# Substitutions in a minibinder against a hydrogenase maturation protease

The target is a hydrogenase maturation protease from Bacteroidota.

Target sequence: MKKPEDLLELMADTRKKILFAGIGNVLRCDDGAGVYIVNHLMESPHISKILVEVSLENYVSRINKAKPDLLVLVDCIDFGREPGYVGLLLPEDTFESTVNTHHLTLRRITEFFDMPVFILGIQPSCLKVGEEMTAEVVKSADKMVRMLNRAIQKSSSQNNMPFRTENKTTNTYAYDNS

Starting binder sequence: MTEEEAVPNGVKMILEMNREQLERESRAVEAHVERMEREGPSSGAAAAFLRELRIMRKVLRRLLRQ

Predicted structure:
């Protein structure tokens, strides 16, 4: 299992386009956490986001056409840990994260994508329909949002410098700056 | 010709599961198939994924009857 900090290192490389996809059912307590996190992320020329909620399969063609260098799926994962625990997984590692977790469907759908996929997982406390996210998971999600947004802001500050002066109308903008 | 010839990896994963894993994954696959059938797949990729889920559902149902 990878550490969330490994993702921050990838985010610092402004030459790599990273797409964050928010997965989950916002009507089911902590199951909305992936959507919550991604909804609160900033965007930048190399960081994009999309809210796919419960229907990731409907976005395969759109995501493959967008051709990010990395796809990060943000979803609730049962790690068998305390609520709000955050882990970074490869799709093949979801089987090894816990004996009680399944994500056969999630692991299978990732094989339809044309680029490397990471899963940024957060441990839920509650999945009841009609309940709001629990305080523990909100606190952890907010911490993750702040961590990710600081990384995005840091790389954006570097891109605002006249490092890319050969094209002064383009601020190191753009994951796919042709 | 059948869809089973086109989806070896999902079935391979299922064949390695213990009973508790099979029961858990079966519930998840059943719910996912039900939702996709109710909504109808919106693209060729979604339709291909639904076909794979149906194959996995069939295998899971057969193993759990044993």
């Amino acid at each position: 299992m990878k550490k969330p900090e490994d993702l921050l290192e990838l985010m610092a490389d402004t030459r790599k386009k990273i797409l964050f996809a928010g997965i989950g059912n916002v009507l089911r307590c902590d199951d909305g956490a992936g959507v919550y996190i991604v909804n609160h992320l900033m965007e930048s020329p190399h960081i994009s986001k999309i809210l796919v909620e419960v229907s990731l399969e409907n976005y395969v063609s759109r995501i493959n056409k967008a051709k990010p260098d990395l796809l990060v799926l943000v979803d609730c994962i049962d790690f068998g840990r305390e609520p709000g625990y955050v882990g970074l997984l490869l799709p093949e590692d979801t089987f090894e994260s816990t004996v009680n977790t399944h994500h056969l469907t999630l692991r299978r759908i990732t094989e339809f994508f044309d680029m490397p996929v990471f899963i940024l997982g957060i441990q839920p406390s509650c999945l009841k329909v009609g309940e709001e996210m629990t305080a523990e998971v909100v606190k952890s999600a907010d911490k993750m949002v702040r961590m990710l947004n600081r990384a995005i802001q840091k790389s954006s500050s570097q891109n605002n410098m006249p490092f890319r002066t050969e094209n002064k109308t383009t601020n190191t903008y753009a994951y796919d700056n042709s | 010709m059948t869809e089973e010839e086109a989806v070896p990896n999902g079935v391979k994963m299922i064949l390695e599961m213990n009973r508790e894993q099979l029961e858990r994954e079966s519930r998840a696959v059943e719910a996912h198939v039900e939702r996709m059938e109710r909504e109808g797949p919106s693209s060729g990729a979604a339709a291909a994924f639904l076909r794979e889920l149906r194959i996995m559902r069939k295998v899971l149902r057969r193993l759990l009857r044993q």

All structures and outcomes here are computational predictions, not laboratory measurements.

## R24E and E25Q

Relative to the starting design, which is the first reference, R24E and E25Q are predicted to disfavor complex formation. In binder helix 2, R24 hydrogen-bonds to the backbone of target N100, and E25 to that of target H102, H103 and L104. Reversing one charge and removing the other may weaken these bonds, but the variant has no reliable pose to inspect. Neither substitution is kept.

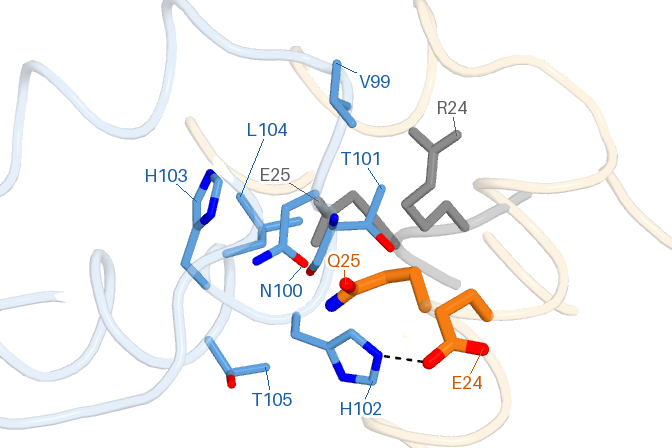
R24E and E25Q beside target residues V99 to T105, with old side chains gray, new ones orange and target residues blue. Throughout, dashed lines are the polar contacts of just the one model drawn; the discussion ignores those that don't recur across predictions.

## S43Y

Due to S43Y, the modelled interaction is severely undermined. Binder S43 lies in a loop and only grazes target E57. A bulky aromatic ring may not fit there, although the variant's placement is too uncertain to confirm this. Serine stays.

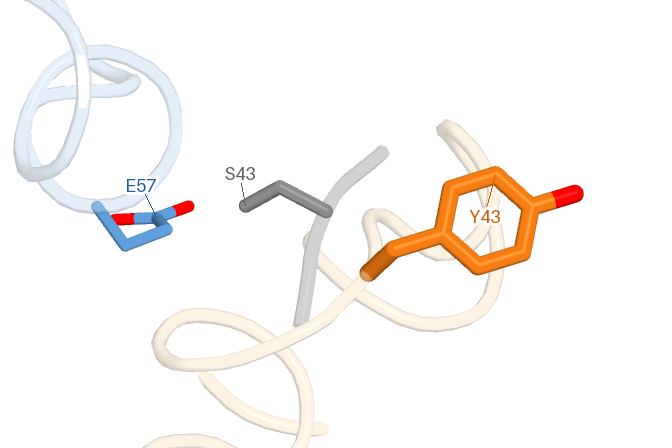
S43Y near target E57, with the variant laid onto the reference pose.

## S43L and E52N

With S43L and E52N applied, predicted binding is greatly reduced, and both are discarded. In binder helix 3, E52 rests against target R108 and forms a salt bridge that neutral asparagine cannot make. Leucine also enlarges loop position 43. Either change could explain why no convincing complex emerges.

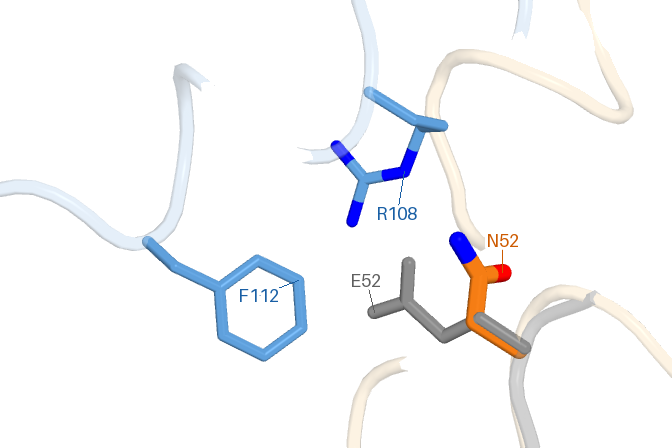
E52N near target R108 and F112, with the variant superimposed on the reference pose.

## N9K

Put simply, N9K is expected to make the binder stick much more tightly. In binder helix 1, N9 scarcely reaches target R108 and E111. The longer, positive lysine lies against R108 and forms a salt bridge with E111, the likely source of the gain. Elsewhere, binder M17 and Q21 acquire contacts with target H102, while binder L53 loses contact with target T105. This variant becomes the reference.

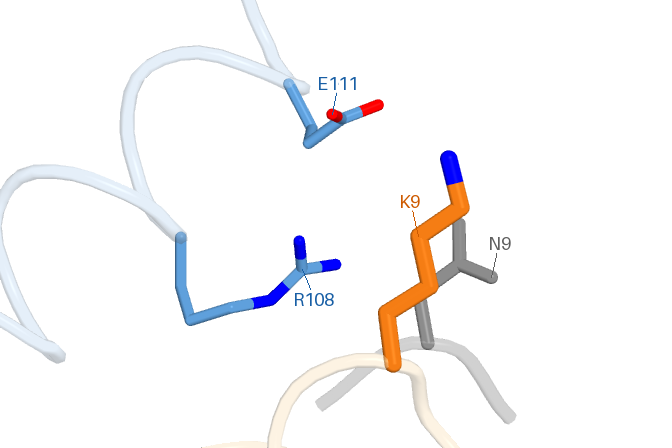
N9K beside target R108 and E111.

## V7S and E16A

Relative to the reference, V7S and E16A seem to favor complex formation in the prediction. Binder loop position 7 has no lasting target contact with either side chain, and position 16 in helix 1 only brushes target F95 before and after. Binder L53 regains its packing against target T105, but the contacts do not reveal which substitution helps. Both join K9 in the reference.

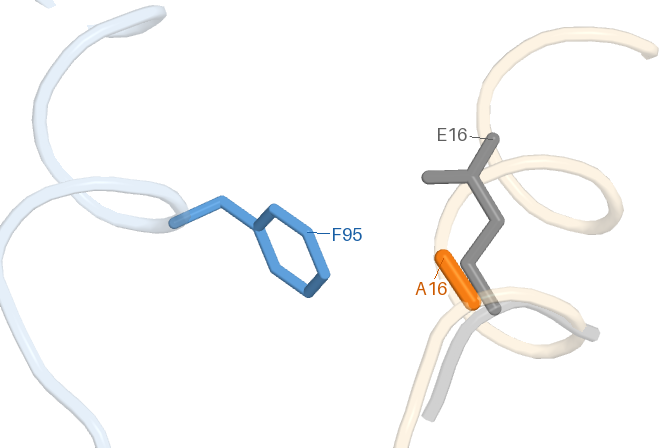
E16A beside target F95.

## A16M and E52N

Due to A16M and E52N, the computed interaction is sharply weakened, leaving no dependable pose. Methionine adds bulk near target F95, and asparagine again removes the charge that pairs with target R108. The recurrence of E52N casts suspicion on it, although neither variant isolates it. The reference stands.

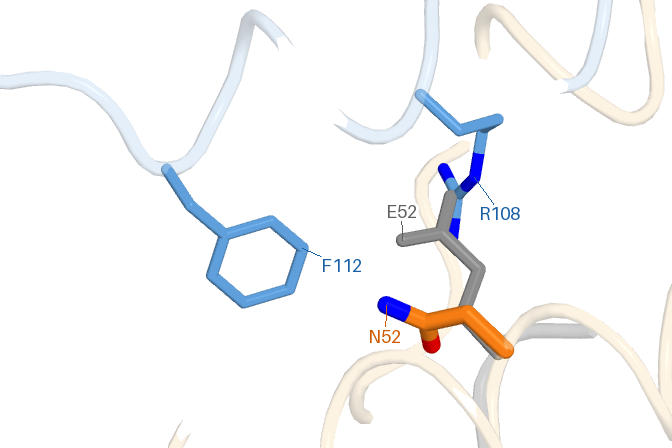
E52N beside target R108 and F112.

## I14L and E20Y

With I14L and E20Y applied, binding is expected to fall steeply. I14 in binder helix 1 packs against target L104, whereas E20 in helix 2 has no persistent target contact. Leucine's different branching might spoil the hydrophobic fit, but the variant cannot be placed reliably, and the tyrosine may also contribute. Both are dropped.

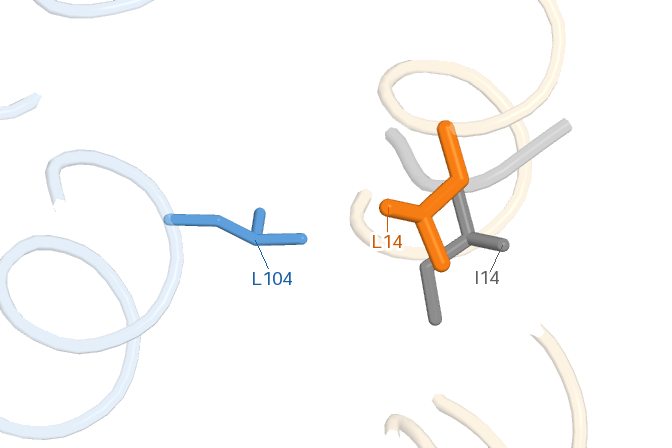
I14L beside target L104.

## E39H

In short, E39H is predicted to leave the binder sticking about as before. E39 in binder helix 2 lightly touches target S55 and N58, while histidine makes no sustained contact. Binder R35 also loses its hydrogen bond to target S55 and its salt bridge with target E57, suggesting some tolerance in this region. The reference keeps E39.

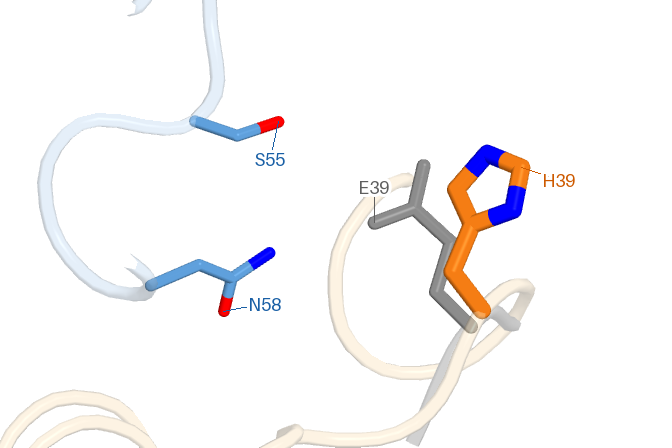
E39H beside target S55 and N58.

## R24A and E52D

Compared with the reference, R24A and E52D strongly disfavor the modelled complex. Alanine gives up the hydrogen bond to the backbone of target N100. Aspartate retains both the packing and the salt bridge with target R108, but binder M56 loses contact with target L104. The shorter acid may shift helix 3, though this pair alone cannot apportion the loss. Neither is carried forward.

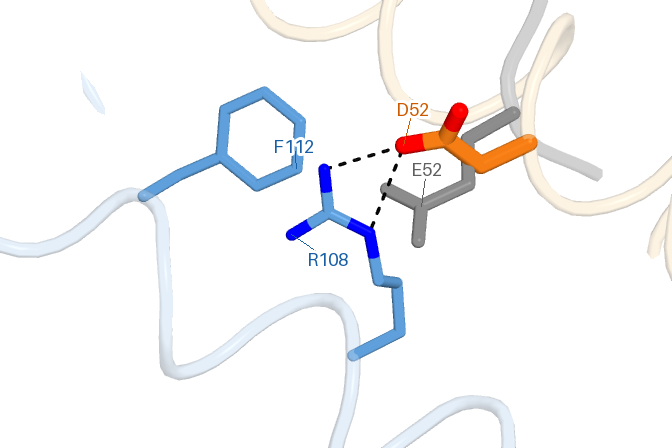
E52D beside target R108 and F112.

## S42G

After S42G, the predicted interaction is essentially undisturbed. Binder loop residue S42 hydrogen-bonds to target N58, whereas glycine, lacking a hydroxyl, only skims it. That bond appears dispensable, but with no clear gain the reference retains serine.

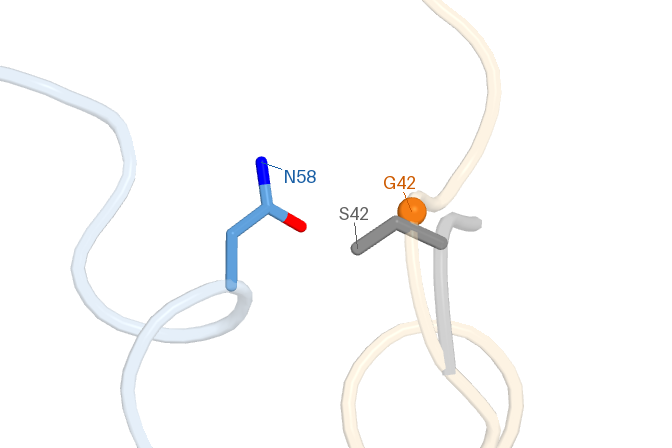
S42G beside target N58.

## E52L

With E52L applied, computed binding is greatly reduced, and no trustworthy pose remains. Leucine offers a nonpolar surface but cannot replace the salt bridge with target R108. This single substitution shows the importance of binder position 52 and suggests that hydrophobic bulk is insufficient there. Glutamate stays.

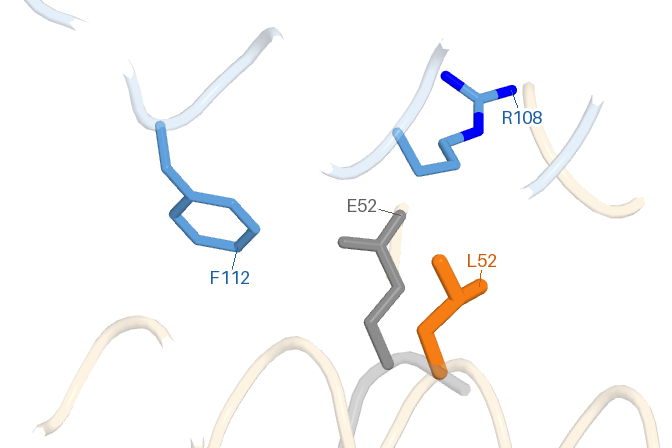
E52L beside target R108 and F112.

## R24A

Put simply, R24A is predicted to make the binder stick less tightly, and it is set aside. The hydrogen bond to the backbone of target N100 gives way to a glancing contact with target H102, plausibly because alanine lacks arginine's reach and donor groups. The loss is smaller than with R24A and E52D together, implying that shortening the acid adds a cost.

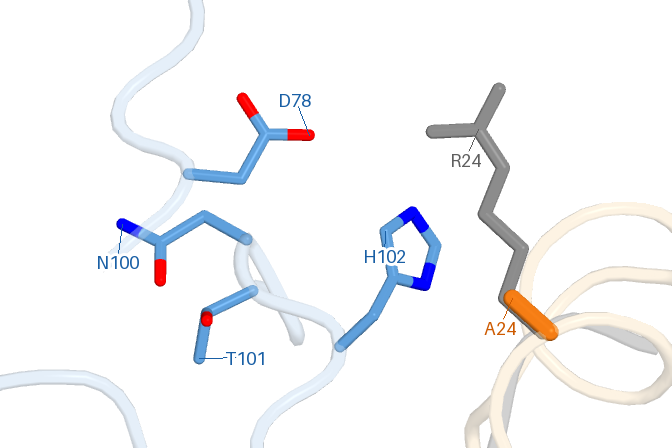
R24A beside target D78, N100, T101 and H102.

## A28K and M56L

Relative to the reference, A28K and M56L are expected to heavily disfavor complex formation. A28 in binder helix 2 has no stable target contact, while M56 in helix 3 lies against target L104 and R108. Lysine introduces bulk and charge, and leucine reshapes a packing residue. Without a credible pose the cause is unresolved, and the pair is rejected.

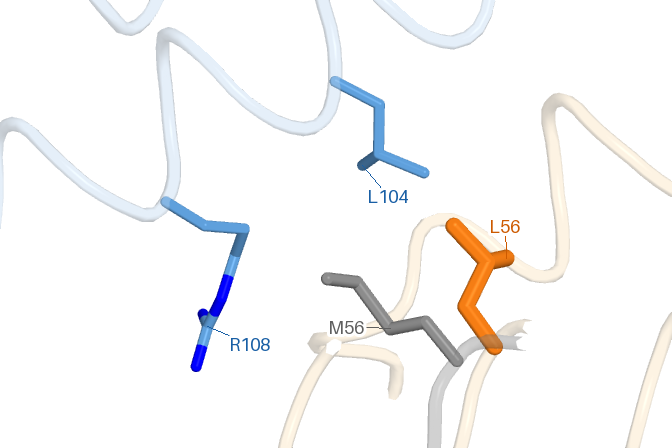
M56L beside target L104 and R108.

## I55V and M56L

Due to I55V and M56L, the modelled interaction is reinforced, and both enter the reference. Position 55 in binder helix 3 makes no regular target contact either way, while L56 keeps the packing against target L104 and loses that against R108. Leucine may fit L104 better, but neither substitution is isolated. Since M56L is acceptable here, A28K becomes the likelier cause of the preceding loss.

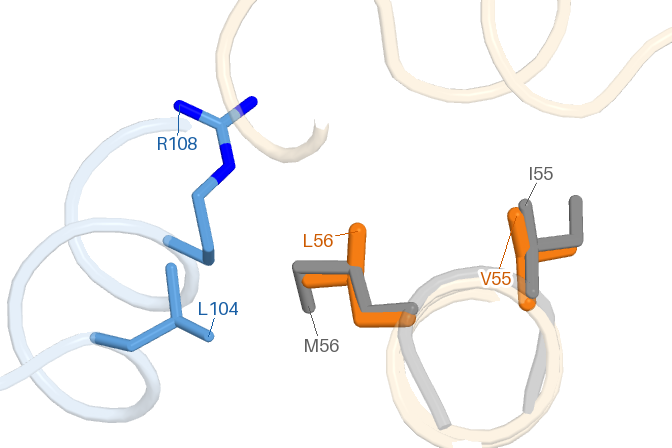
I55V and M56L beside target L104 and R108.

## M13R

With M13R applied, predicted binding drops sharply. M13 in binder helix 1 nestles against target F95, L104 and R107. Arginine preserves only the F95 packing and brings a positive charge close to R107, so lost packing and repulsion probably combine. Methionine is retained.

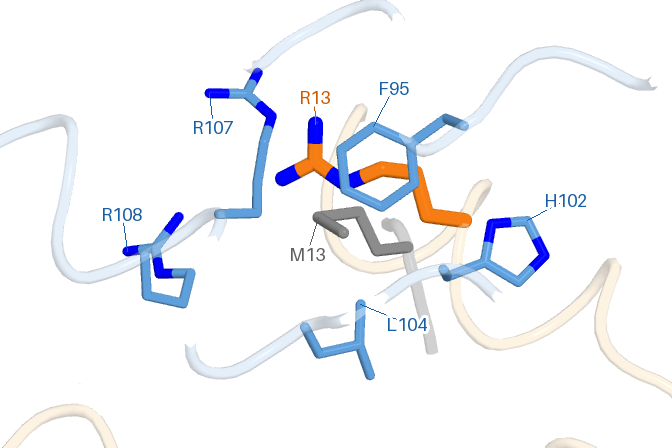
M13R among target F95, H102, L104, R107 and R108.

## The final design and what the target wants

The best design carries V7S, N9K, E16A, I55V and M56L. It is predicted to bind far better than the start, with a confidently modelled interface.

Final binder sequence: MTEEEASPKGVKMILAMNREQLERESRAVEAHVERMEREGPSSGAAAAFLRELRVLRKVLRRLLRQ

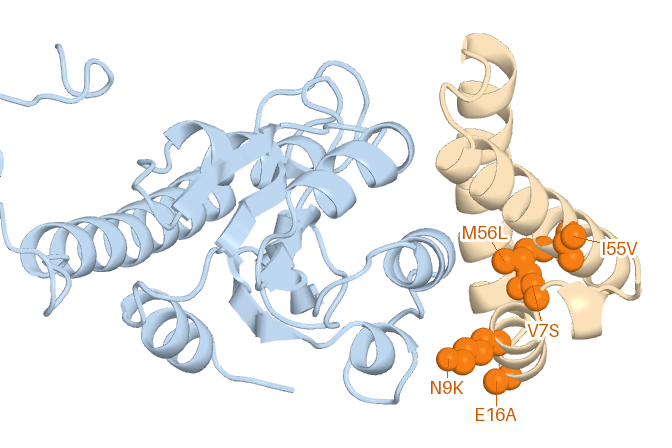
The final complex, with the target pale blue, the binder pale orange and side chains that differ from the start as orange spheres.

The predictions favor nonpolar side chains around target L104, supplied by binder M13, I14, M17 and L56. Binder F49, which is never varied, adds packing against target E57, R108, I109 and F112. Long side chains of complementary charge are also favored: lysine at binder position 9 for target E111, and glutamate at 52 for target R108.

Among the other polar positions, binder E25 hydrogen-bonds to target T101 and the backbone of H103 and L104, while binder H32 and R35 engage target E57. Arginine is preferred to alanine at binder position 24, although it is not among the final design's steady contacts. Binder positions 39 and 42 tolerate the substitutions tried.

The predictions argue against arginine at binder position 13, removing or probably even shortening the acid at 52, bulk at 43 and, less certainly, lysine at 28.